The target is a ChaB family protein from Cyanobacteriota: MAPEQQQEQNLPQEAQQLPESAQKIFQAAMRSAQSDGLSQEGAMNVAWTTVKHDYIQGSDGKWQRKPEDEHRYKSTVVSGN

The starting nanobody, numbered sequentially along its chain: QVQLVESGGGSVQAGGSLRLSCAASGVSDSTLTLGWFRQAPGKQREFVAAISLSNGGPYYADSVKGRFTITRDNAKNTMYLQMDSLKPEDTAVYYCNAFVRLAELYFQTYWGQGTQVTVSS

Computed backbone of the complex, before any changes:
Amino acid sequence: MAPEQQQEQNLPQEAQQLPESAQKIFQAAMRSAQSDGLSQEGAMNVAWTTVKHDYIQGSDGKWQRKPEDEHRYKSTVVSGN
Amino acid sequence: QVQLVESGGGSVQAGGSLRLSCAASGVSDSTLTLGWFRQAPGKQREFVAAISLSNGGPYYADSVKGRFTITRDNAKNTMYLQMDSLKPEDTAVYYCNAFVRLAELYFQTYWGQGTQVTVSS
Repeated sequence: MAPEQQQEQNLPQEAQQLPESAQKIFQAAMRSAQSDGLSQEGAMNVAWTTVKHDYIQGSDGKWQRKPEDEHRYKSTVVSGN
Repeated sequence: QVQLVESGGGSVQAGGSLRLSCAASGVSDSTLTLGWFRQAPGKQREFVAAISLSNGGPYYADSVKGRFTITRDNAKNTMYLQMDSLKPEDTAVYYCNAFVRLAELYFQTYWGQGTQVTVSS
């Protein structure tokens, strides 16, 4: 069995426009969800949810990592006041 | 740290309804999805439904679309599976699960203990 048979299923065409670091997040989330038994549709939902937690798509269609305030856990929000 | 407790299982006649609950403690921004899987005797565990805790819509296996509805109560961190038009082939142990992001590229799935659903003809 060739070890690369999973790569194209783990990075669909829409995700290929993501920055390289976001593609890694997508693929890691896909692989983990599939190992837990989610269908390809369910795993893609998980992977997109994960990417959108960290990245936002701008009006030009390009994906950028969110500012620290938007993707940080809530414990770091008290810096102003 | 996510802990999952299922409830609401039981026995029902075909065509009947049941509602499962999954109380999820320890839910945080790291928790990406909550879902339901089931396992019938002698079969592999199969996906039933999932819901994203950020922006995703509900997801269903083809075998339950139109009959099952997954919902979430954000205030209680509780997920529900409304099961209508139940069939004998829906008989299984139903498991709640959580898919959690522990690090940039590292994910962990947590499972409940399961609740039995039995559908009689």

Every structure and every effect on binding described here was computed, and none was measured.

## Mutant A103G

The substitution A103G, in CDR3, was predicted to be advantageous. Neither alanine nor glycine made steady contact with the target, and the gains came elsewhere: binder Phe47 met target Glu41, binder Thr109 reached target Leu38, and binder Trp111 hydrogen-bonded to the backbone of target Asp36. Glycine allows backbone angles that alanine disfavors, so it may have let the loop settle more comfortably. This mutant became the reference.

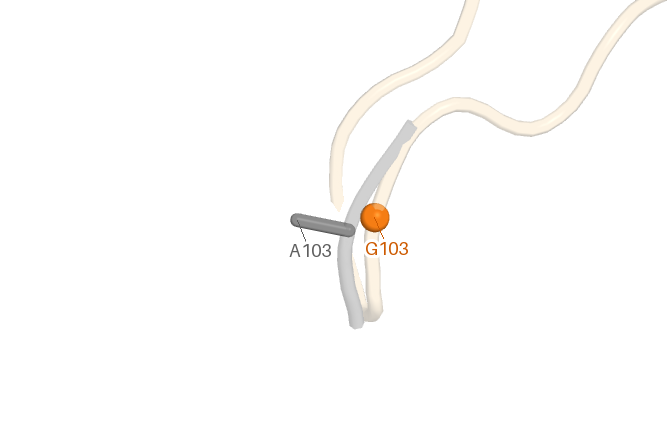
A103G, with no target residue close enough to draw; close-ups show the old side chain in gray, the new one in orange and target residues in blue. Only one of the repeated predictions is pictured each time, with dashes for its possible hydrogen bonds; only those that persist from model to model count as bonds in the text.

## Mutant S54Y

With S54Y in CDR2, the nanobody was predicted to bind worse than the reference. The serine had only grazed target His53, whereas the tyrosine lay against Thr49 and His53 and hydrogen-bonded to the histidine. Binder Ser30 also bonded to the backbone of target Lys74. However, binder Thr109 and Trp111 lost contacts with the target's Asp36–Leu38 stretch, which suggests that the local gain came at the expense of the fit elsewhere.

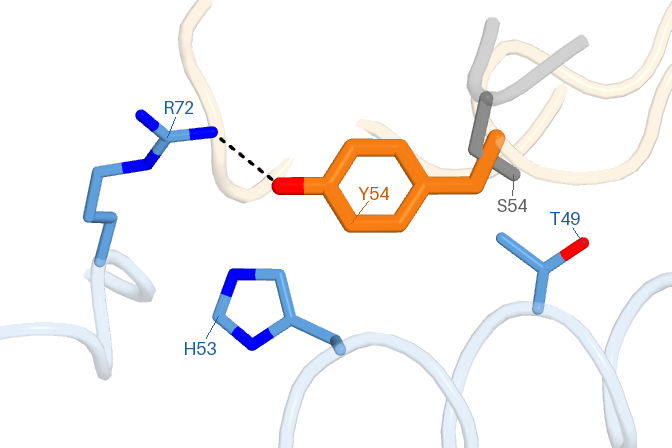
S54Y beside target Thr49, His53 and Arg72, with the old binder laid onto the new pose.

## Mutant F107V

F107V, in CDR3, was predicted to be severely damaging. The phenylalanine had rested on target Ala28, Ala29, Ser32 and Thr50, small helical residues that leave room for a broad ring. With valine, the binder could not be placed reliably. A short, branched side chain probably could not cover that surface.

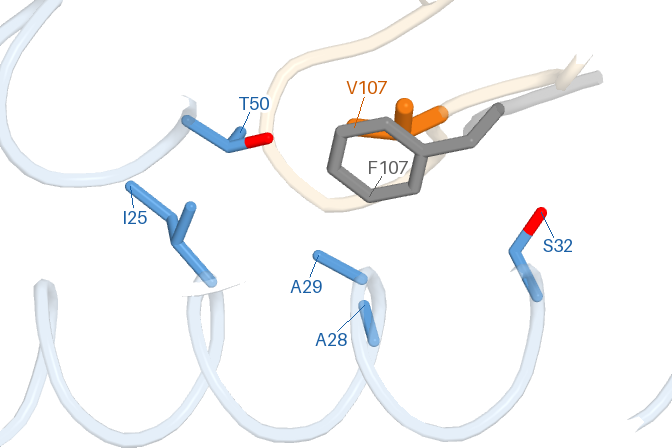
F107V with target Ile25, Ala28, Ala29, Ser32 and Thr50.

## Mutant S52T, Y59L, N97F

Combining S52T and Y59L in CDR2 with N97F in CDR3 gave a mutant that was inferior by the score. Thr52, like the serine, only skimmed the target around Thr49. Leu59 kept the tyrosine's contact with target Asn45 and added Glu41, and Phe97 leaned on target Leu38, which the asparagine had merely brushed. But the pose shifted, and binder Leu32 and Thr33 came away from target Thr50 and Thr49. No single substitution could be blamed from this mutant alone.

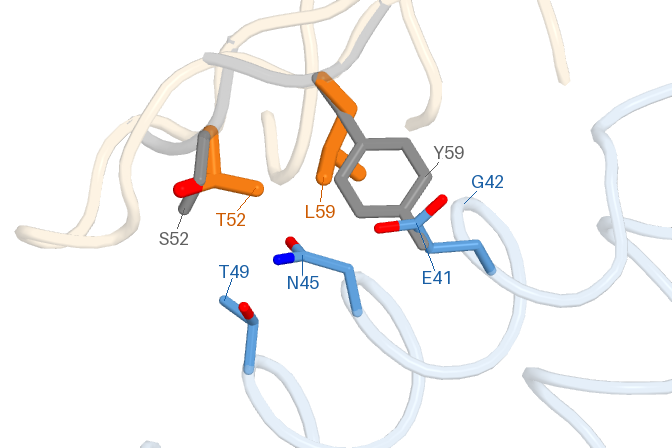
Y59L and S52T near target Glu41, Gly42, Asn45 and Thr49, with the old binder laid onto the new pose.

## Mutant S54N

S54N was predicted to be strongly deleterious. The asparagine sat more closely against target His53 than the serine had, but binder Thr109 and Trp111 again lost contacts with target Asp36, Gly37 and Leu38. Two chemically different replacements had thus brought the same distant losses, hinting that position 54 was best kept small. The contacts did not explain why asparagine cost more than tyrosine.

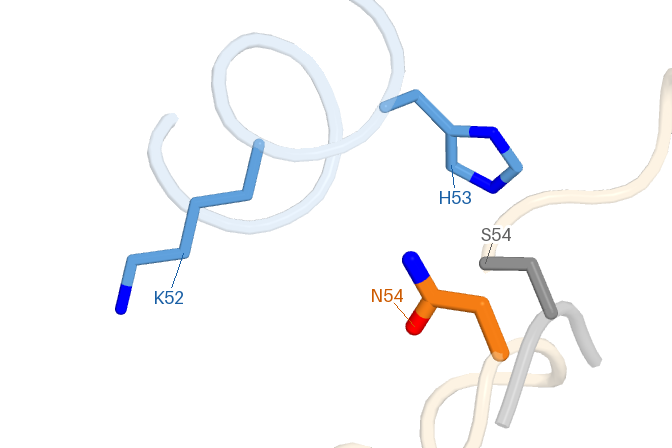
S54N next to target Lys52 and His53.

## Mutant F107Y

The F107Y mutant was predicted to bind much worse. Its ring still covered target Ala28, Ala29 and Thr50, but packing against Ser32 gave way to a backbone hydrogen bond. Binder Arg101 left target Thr50, and binder Trp111 left target Asp36 and Gly37. The added hydroxyl may have been hard to accommodate on a surface that phenylalanine already fitted closely.

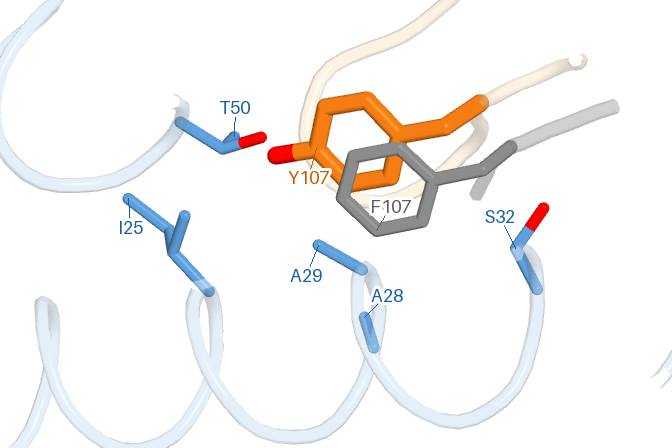
F107Y among target Ile25, Ala28, Ala29, Ser32 and Thr50.

## Mutant F99Y

F99Y, also in CDR3, was far inferior by the score. The phenylalanine had made nonpolar contact with target Ala29, Ala33 and Val46. Tyrosine kept Val46 but traded the packing on the alanines for hydrogen bonds to Ser32 and the Ala29 backbone, while binder Phe47, Thr109 and Trp111 lost contacts too. Satisfying the hydroxyl apparently drew the ring off the alanines, and the new bonds did not compensate.

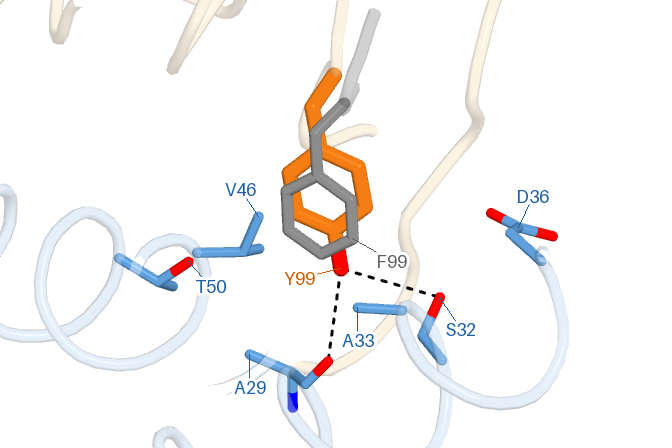
F99Y with target Ala29, Ser32, Ala33, Asp36, Val46 and Thr50.

## Mutant S52T

On its own, S52T was predicted to be highly damaging. The serine's faint contact with target Thr49 disappeared. Binder Phe99 gained target Ser32 but lost Ala29, and binder Phe37 and Thr109 parted from target Gly42 and Leu38. The extra methyl group may have disturbed the seating of CDR2, although so marginal a contact hardly accounted for the size of the penalty. The earlier triple mutant containing S52T had suffered less, so its companions seem to have offset some of the cost.

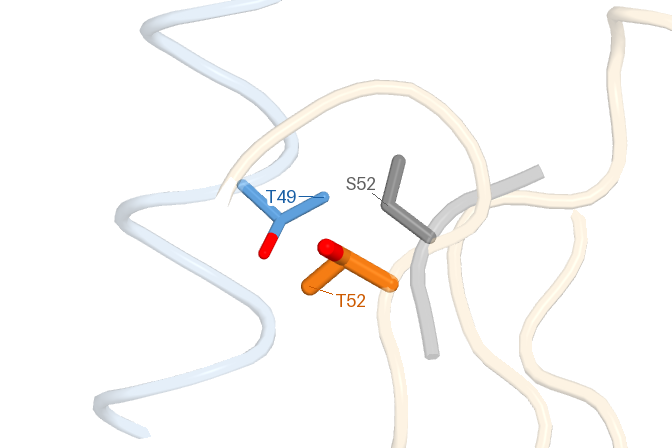
S52T near target Thr49.

## Mutant L105I

Predicted binding fell sharply with L105I in CDR3. Leucine had spanned target Lys24, Ile25 and Ala28, and isoleucine retained only Ile25 and Ala28. Binder Phe47 also lost target Glu41 and Gly42, and binder Thr109 lost target Leu38. The two side chains are isomers, so shape was the likely issue: isoleucine branches nearer the backbone and presents less bulk at its tip.

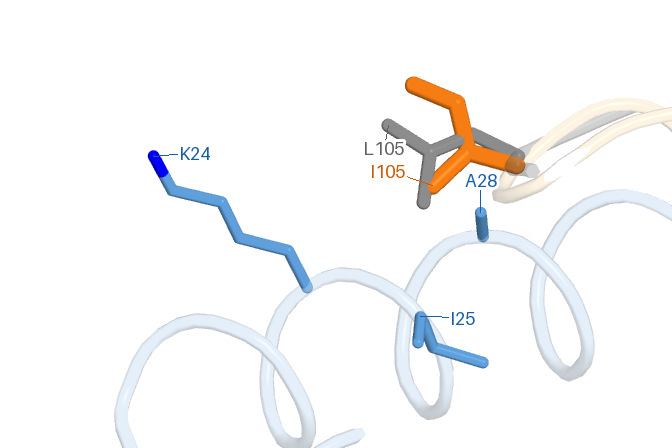
L105I against target Lys24, Ile25 and Ala28.

## Mutant F107M

F107M was predicted to be markedly deleterious. Methionine stayed on target Ala28 and Ala29 and made a backbone hydrogen bond with Ser32, but it missed Thr50, which the phenylalanine had reached. Binder Thr109 and Trp111 also lost contacts along target Asp36–Leu38. A flexible hydrophobic chain seemed a poor stand-in for a flat, rigid ring.

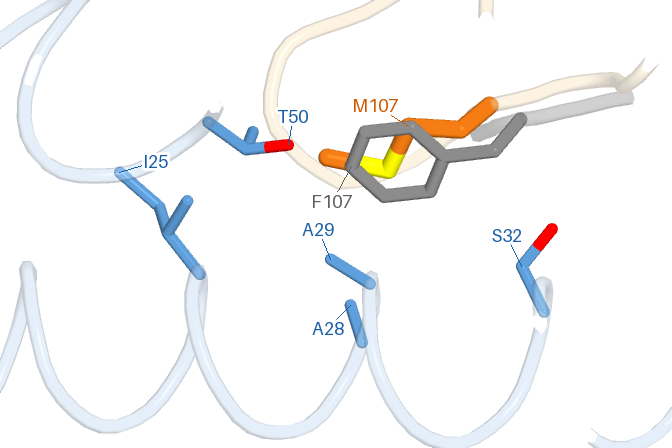
F107M with target Ile25, Ala28, Ala29, Ser32 and Thr50.

## Mutant F99W

The F99W mutant was predicted to bind better than the reference. Tryptophan preserved the phenylalanine's contacts with target Ala29, Ala33 and Val46, extended them to Ser32, and hydrogen-bonded to Thr50. Binder Phe47 gained a backbone hydrogen bond with target Ser39, though binder Thr33 lost target Thr49. Unlike tyrosine, the indole offered a polar group without giving up the nonpolar packing, which probably explains the difference. The reference now carried A103G and F99W.

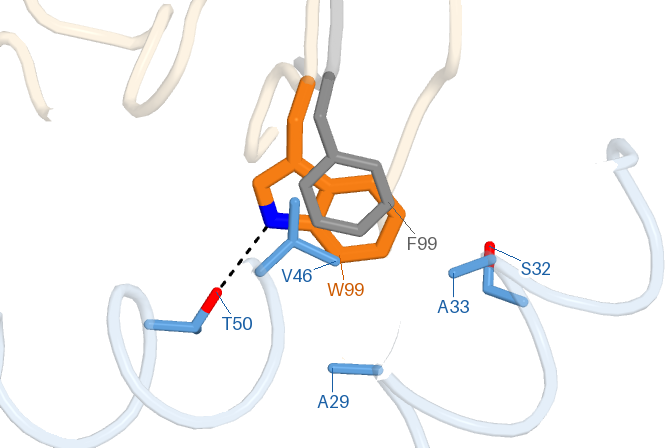
F99W among target Ala29, Ser32, Ala33, Val46 and Thr50.

## Mutant D29S, T33Y, R101Y

D29S and T33Y in CDR1, together with R101Y in CDR3, were predicted to be very damaging. Ser29 brushed target His53, where the aspartate had had no steady partner. Tyr33 kept target Val46 and added Leu38 and a hydrogen bond to Asp36. Tyr101 contacted target Ile25, Thr50, His53 and Asp54, but replaced the arginine's salt bridge to Asp54 with a hydrogen bond and lost Tyr73. The pose moved, separating binder Phe47 from target Ser39 and Glu41. Either the added bulk or the lost charge could have been responsible.

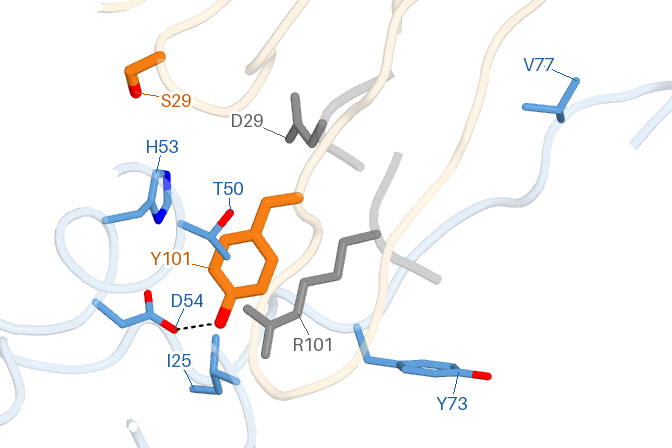
R101Y and D29S with target Ile25, Thr50, His53, Asp54, Tyr73 and Val77.

## Mutant T109W

By the score, T109W in CDR3 was greatly inferior to the reference. Threonine had nestled against target Asp36 and hydrogen-bonded to it. Tryptophan gave up that bond and spread across Ala33, Asp36, Leu38 and Val46. The pose shifted, and despite some gains elsewhere, binder Trp99 lost target Ala33 and binder Thr33 lost target Val46. The new ring appeared to compete for surface that its neighbors already covered.

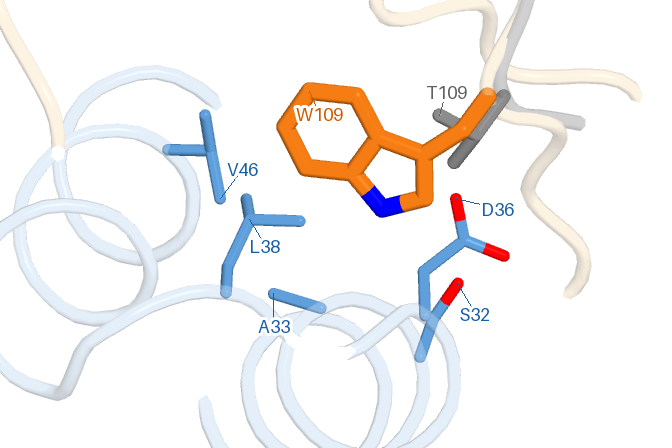
T109W with target Ser32, Ala33, Asp36, Leu38 and Val46, the old binder laid onto the new pose.

## Mutant T109D

T109D was predicted to bind far worse. The modelling found no dependable arrangement of the complex, so no new contacts could be assigned. In the reference pose, aspartate would have replaced a hydrogen-bond donor with a negative charge beside target Asp36, making repulsion a plausible cause. Taken with the tryptophan result, this pointed to a need for a small, neutral donor.

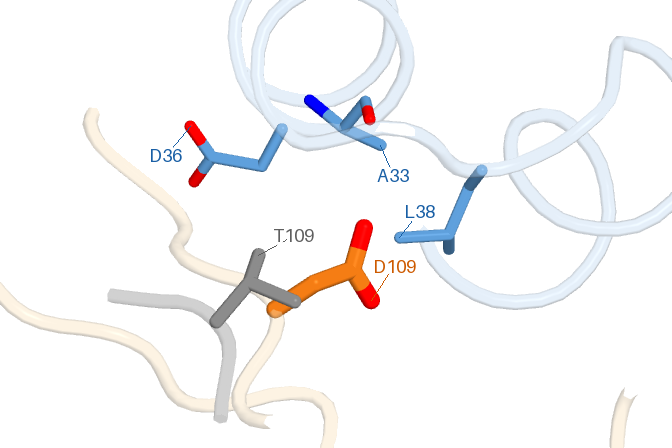
T109D near target Ala33, Asp36 and Leu38, with the mutant laid onto the earlier design's pose.

## Mutant T33V, Y59K, Y106R

The combination of T33V in CDR1, Y59K in CDR2 and Y106R in CDR3 was predicted to be beneficial. Valine, similar to threonine in shape but nonpolar, kept target Val46 and added Thr49. Lys59 only grazed target Asn45, as the tyrosine had, and neither residue at 106 made steady contact. Better packing at 33 could have helped, as could added positive charge near a site with several acidic residues, but the effects were not separated. All three substitutions passed into the reference.

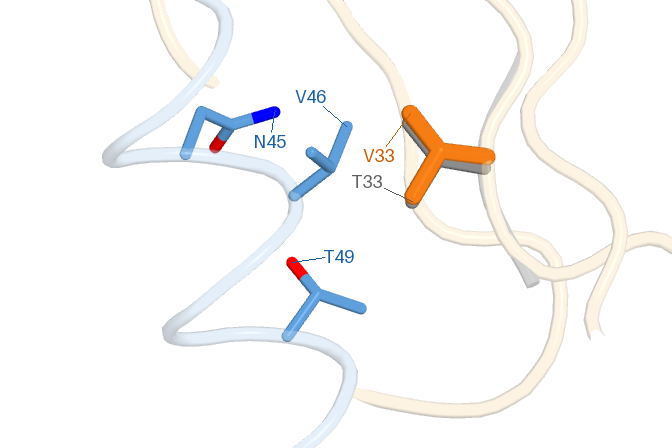
T33V with target Asn45, Val46 and Thr49.

## Mutant E104L

E104L, in CDR3, was predicted to be neutral. The glutamate had formed a salt bridge with target Arg65 and a backbone hydrogen bond with Tyr73, but had also sat close to the like charge of Asp54. Leucine gave up all of these and rested against target Ile25. Relief of the repulsion and the new nonpolar contact may have balanced the lost bonds. The reference kept Glu104.

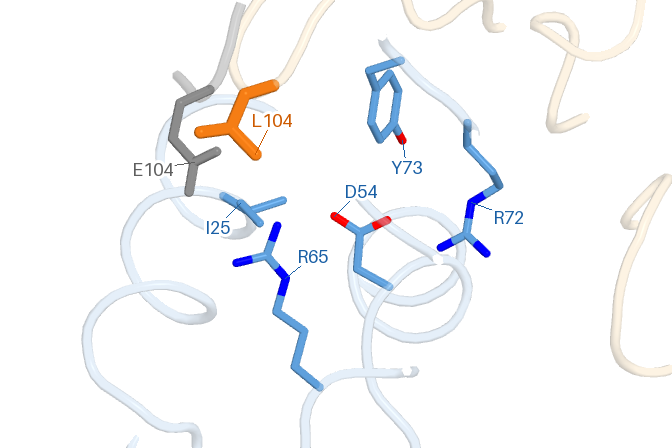
E104L with target Ile25, Asp54, Arg65, Arg72 and Tyr73.

## Mutant L32E

Introducing L32E into CDR1 gave a nanobody predicted to bind worse. Leucine had lain loosely over target Thr49, Thr50 and His53, whereas glutamate hydrogen-bonded to Thr50. Binder Arg101 lost target Tyr73, although binder Glu104 was no longer close to target Asp54. The new bond perhaps could not repay the cost of partly removing a carboxylate from water.

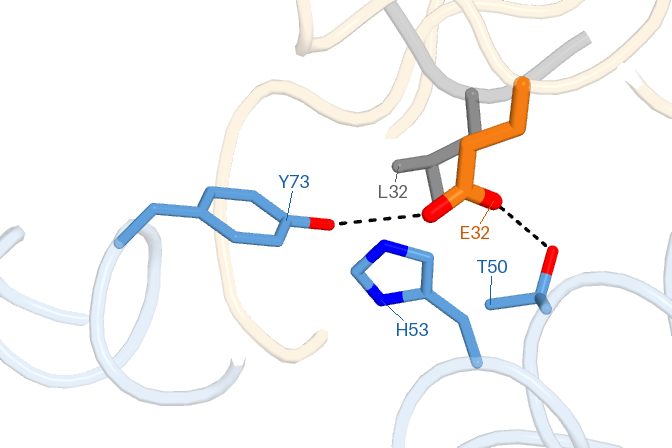
L32E beside target Thr50, His53 and Tyr73.

## Mutant F107I

F107I was inferior to the reference by the score. Like methionine, isoleucine held target Ala28 and Ala29 and made a backbone hydrogen bond with Ser32, but fell short of Thr50. The pose shifted: binder Val33 moved from target Val46 to Thr50, binder Phe37 from target Gly42 to Val46, and binder Phe47 lost its bond to target Ser39. The penalty was milder than for the other replacements at 107, though the reference had changed in between.

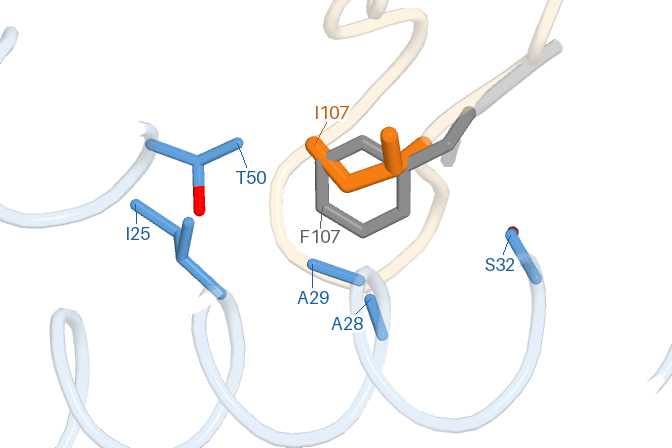
F107I with target Ile25, Ala28, Ala29, Ser32 and Thr50.

## Mutant S30P, L105D, F107Y

S30P in CDR1, combined with L105D and F107Y in CDR3, was predicted to be severely deleterious. No reliable complex emerged. Ser30 had made no steady contact, though proline could have constrained its loop, and Asp105 would have put a charge where leucine had covered target Ile25 and Ala28. F107Y alone had been very costly in an earlier reference, so the shares of the other two remained unknown.

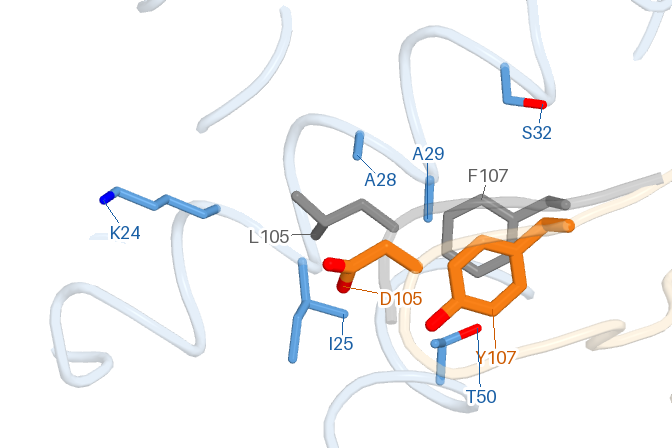
F107Y and L105D near target Lys24, Ile25, Ala28, Ala29, Ser32 and Thr50, with the mutant laid onto the earlier design's pose.

## What the target wants from a binder

The best design carried T33V, Y59K, F99W, A103G and Y106R. It was far superior to the starting nanobody by the score, and its interface was predicted with confidence.

Its sequence was: QVQLVESGGGSVQAGGSLRLSCAASGVSDSTLVLGWFRQAPGKQREFVAAISLSNGGPKYADSVKGRFTITRDNAKNTMYLQMDSLKPEDTAVYYCNAWVRLGELRFQTYWGQGTQVTVSS

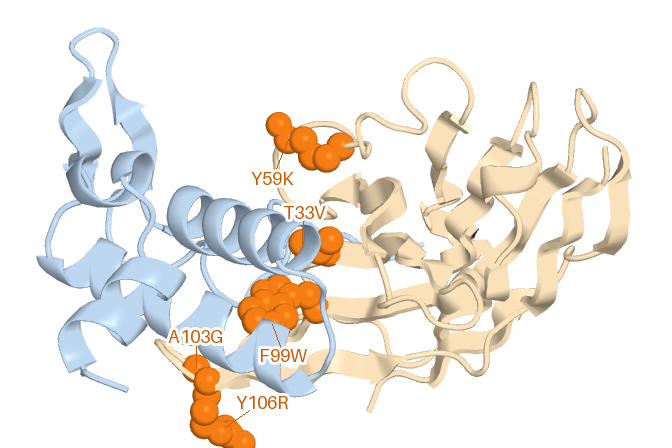
The final complex, with the target in pale blue, the binder in pale orange and the side chains that differ from the start as orange spheres.

The predictions favored a closely fitted hydrophobic CDR3 over the target's helical surface formed by Ile25, Ala28, Ala29, Ser32, Ala33, Val46 and Thr50. That meant tryptophan at binder position 99, leucine at 105 and phenylalanine at 107, where every replacement tried fared worse. Val33 extended the nonpolar cover over target Val46 and Thr49, although it was never tested alone.

On one flank, the predictions favored a small, neutral hydrogen-bond donor at binder position 109, facing target Asp36, while framework Phe37, Phe47 and Trp111 held the target's Asp36–Gly42 segment. On the other, binder Arg101 paired with target Asp54, and position 104 tolerated either glutamate or leucine. Glycine was preferred to alanine at 103, and serine to the larger residues tried at 52 and 54.

The predictions argued against tyrosine at binder positions 99 and 107, isoleucine at 105, acidic residues at 32 and 109, and a bulky ring at 109. New local contacts were often a poor bargain when the binder's hold around target Asp36 and Leu38 loosened in exchange.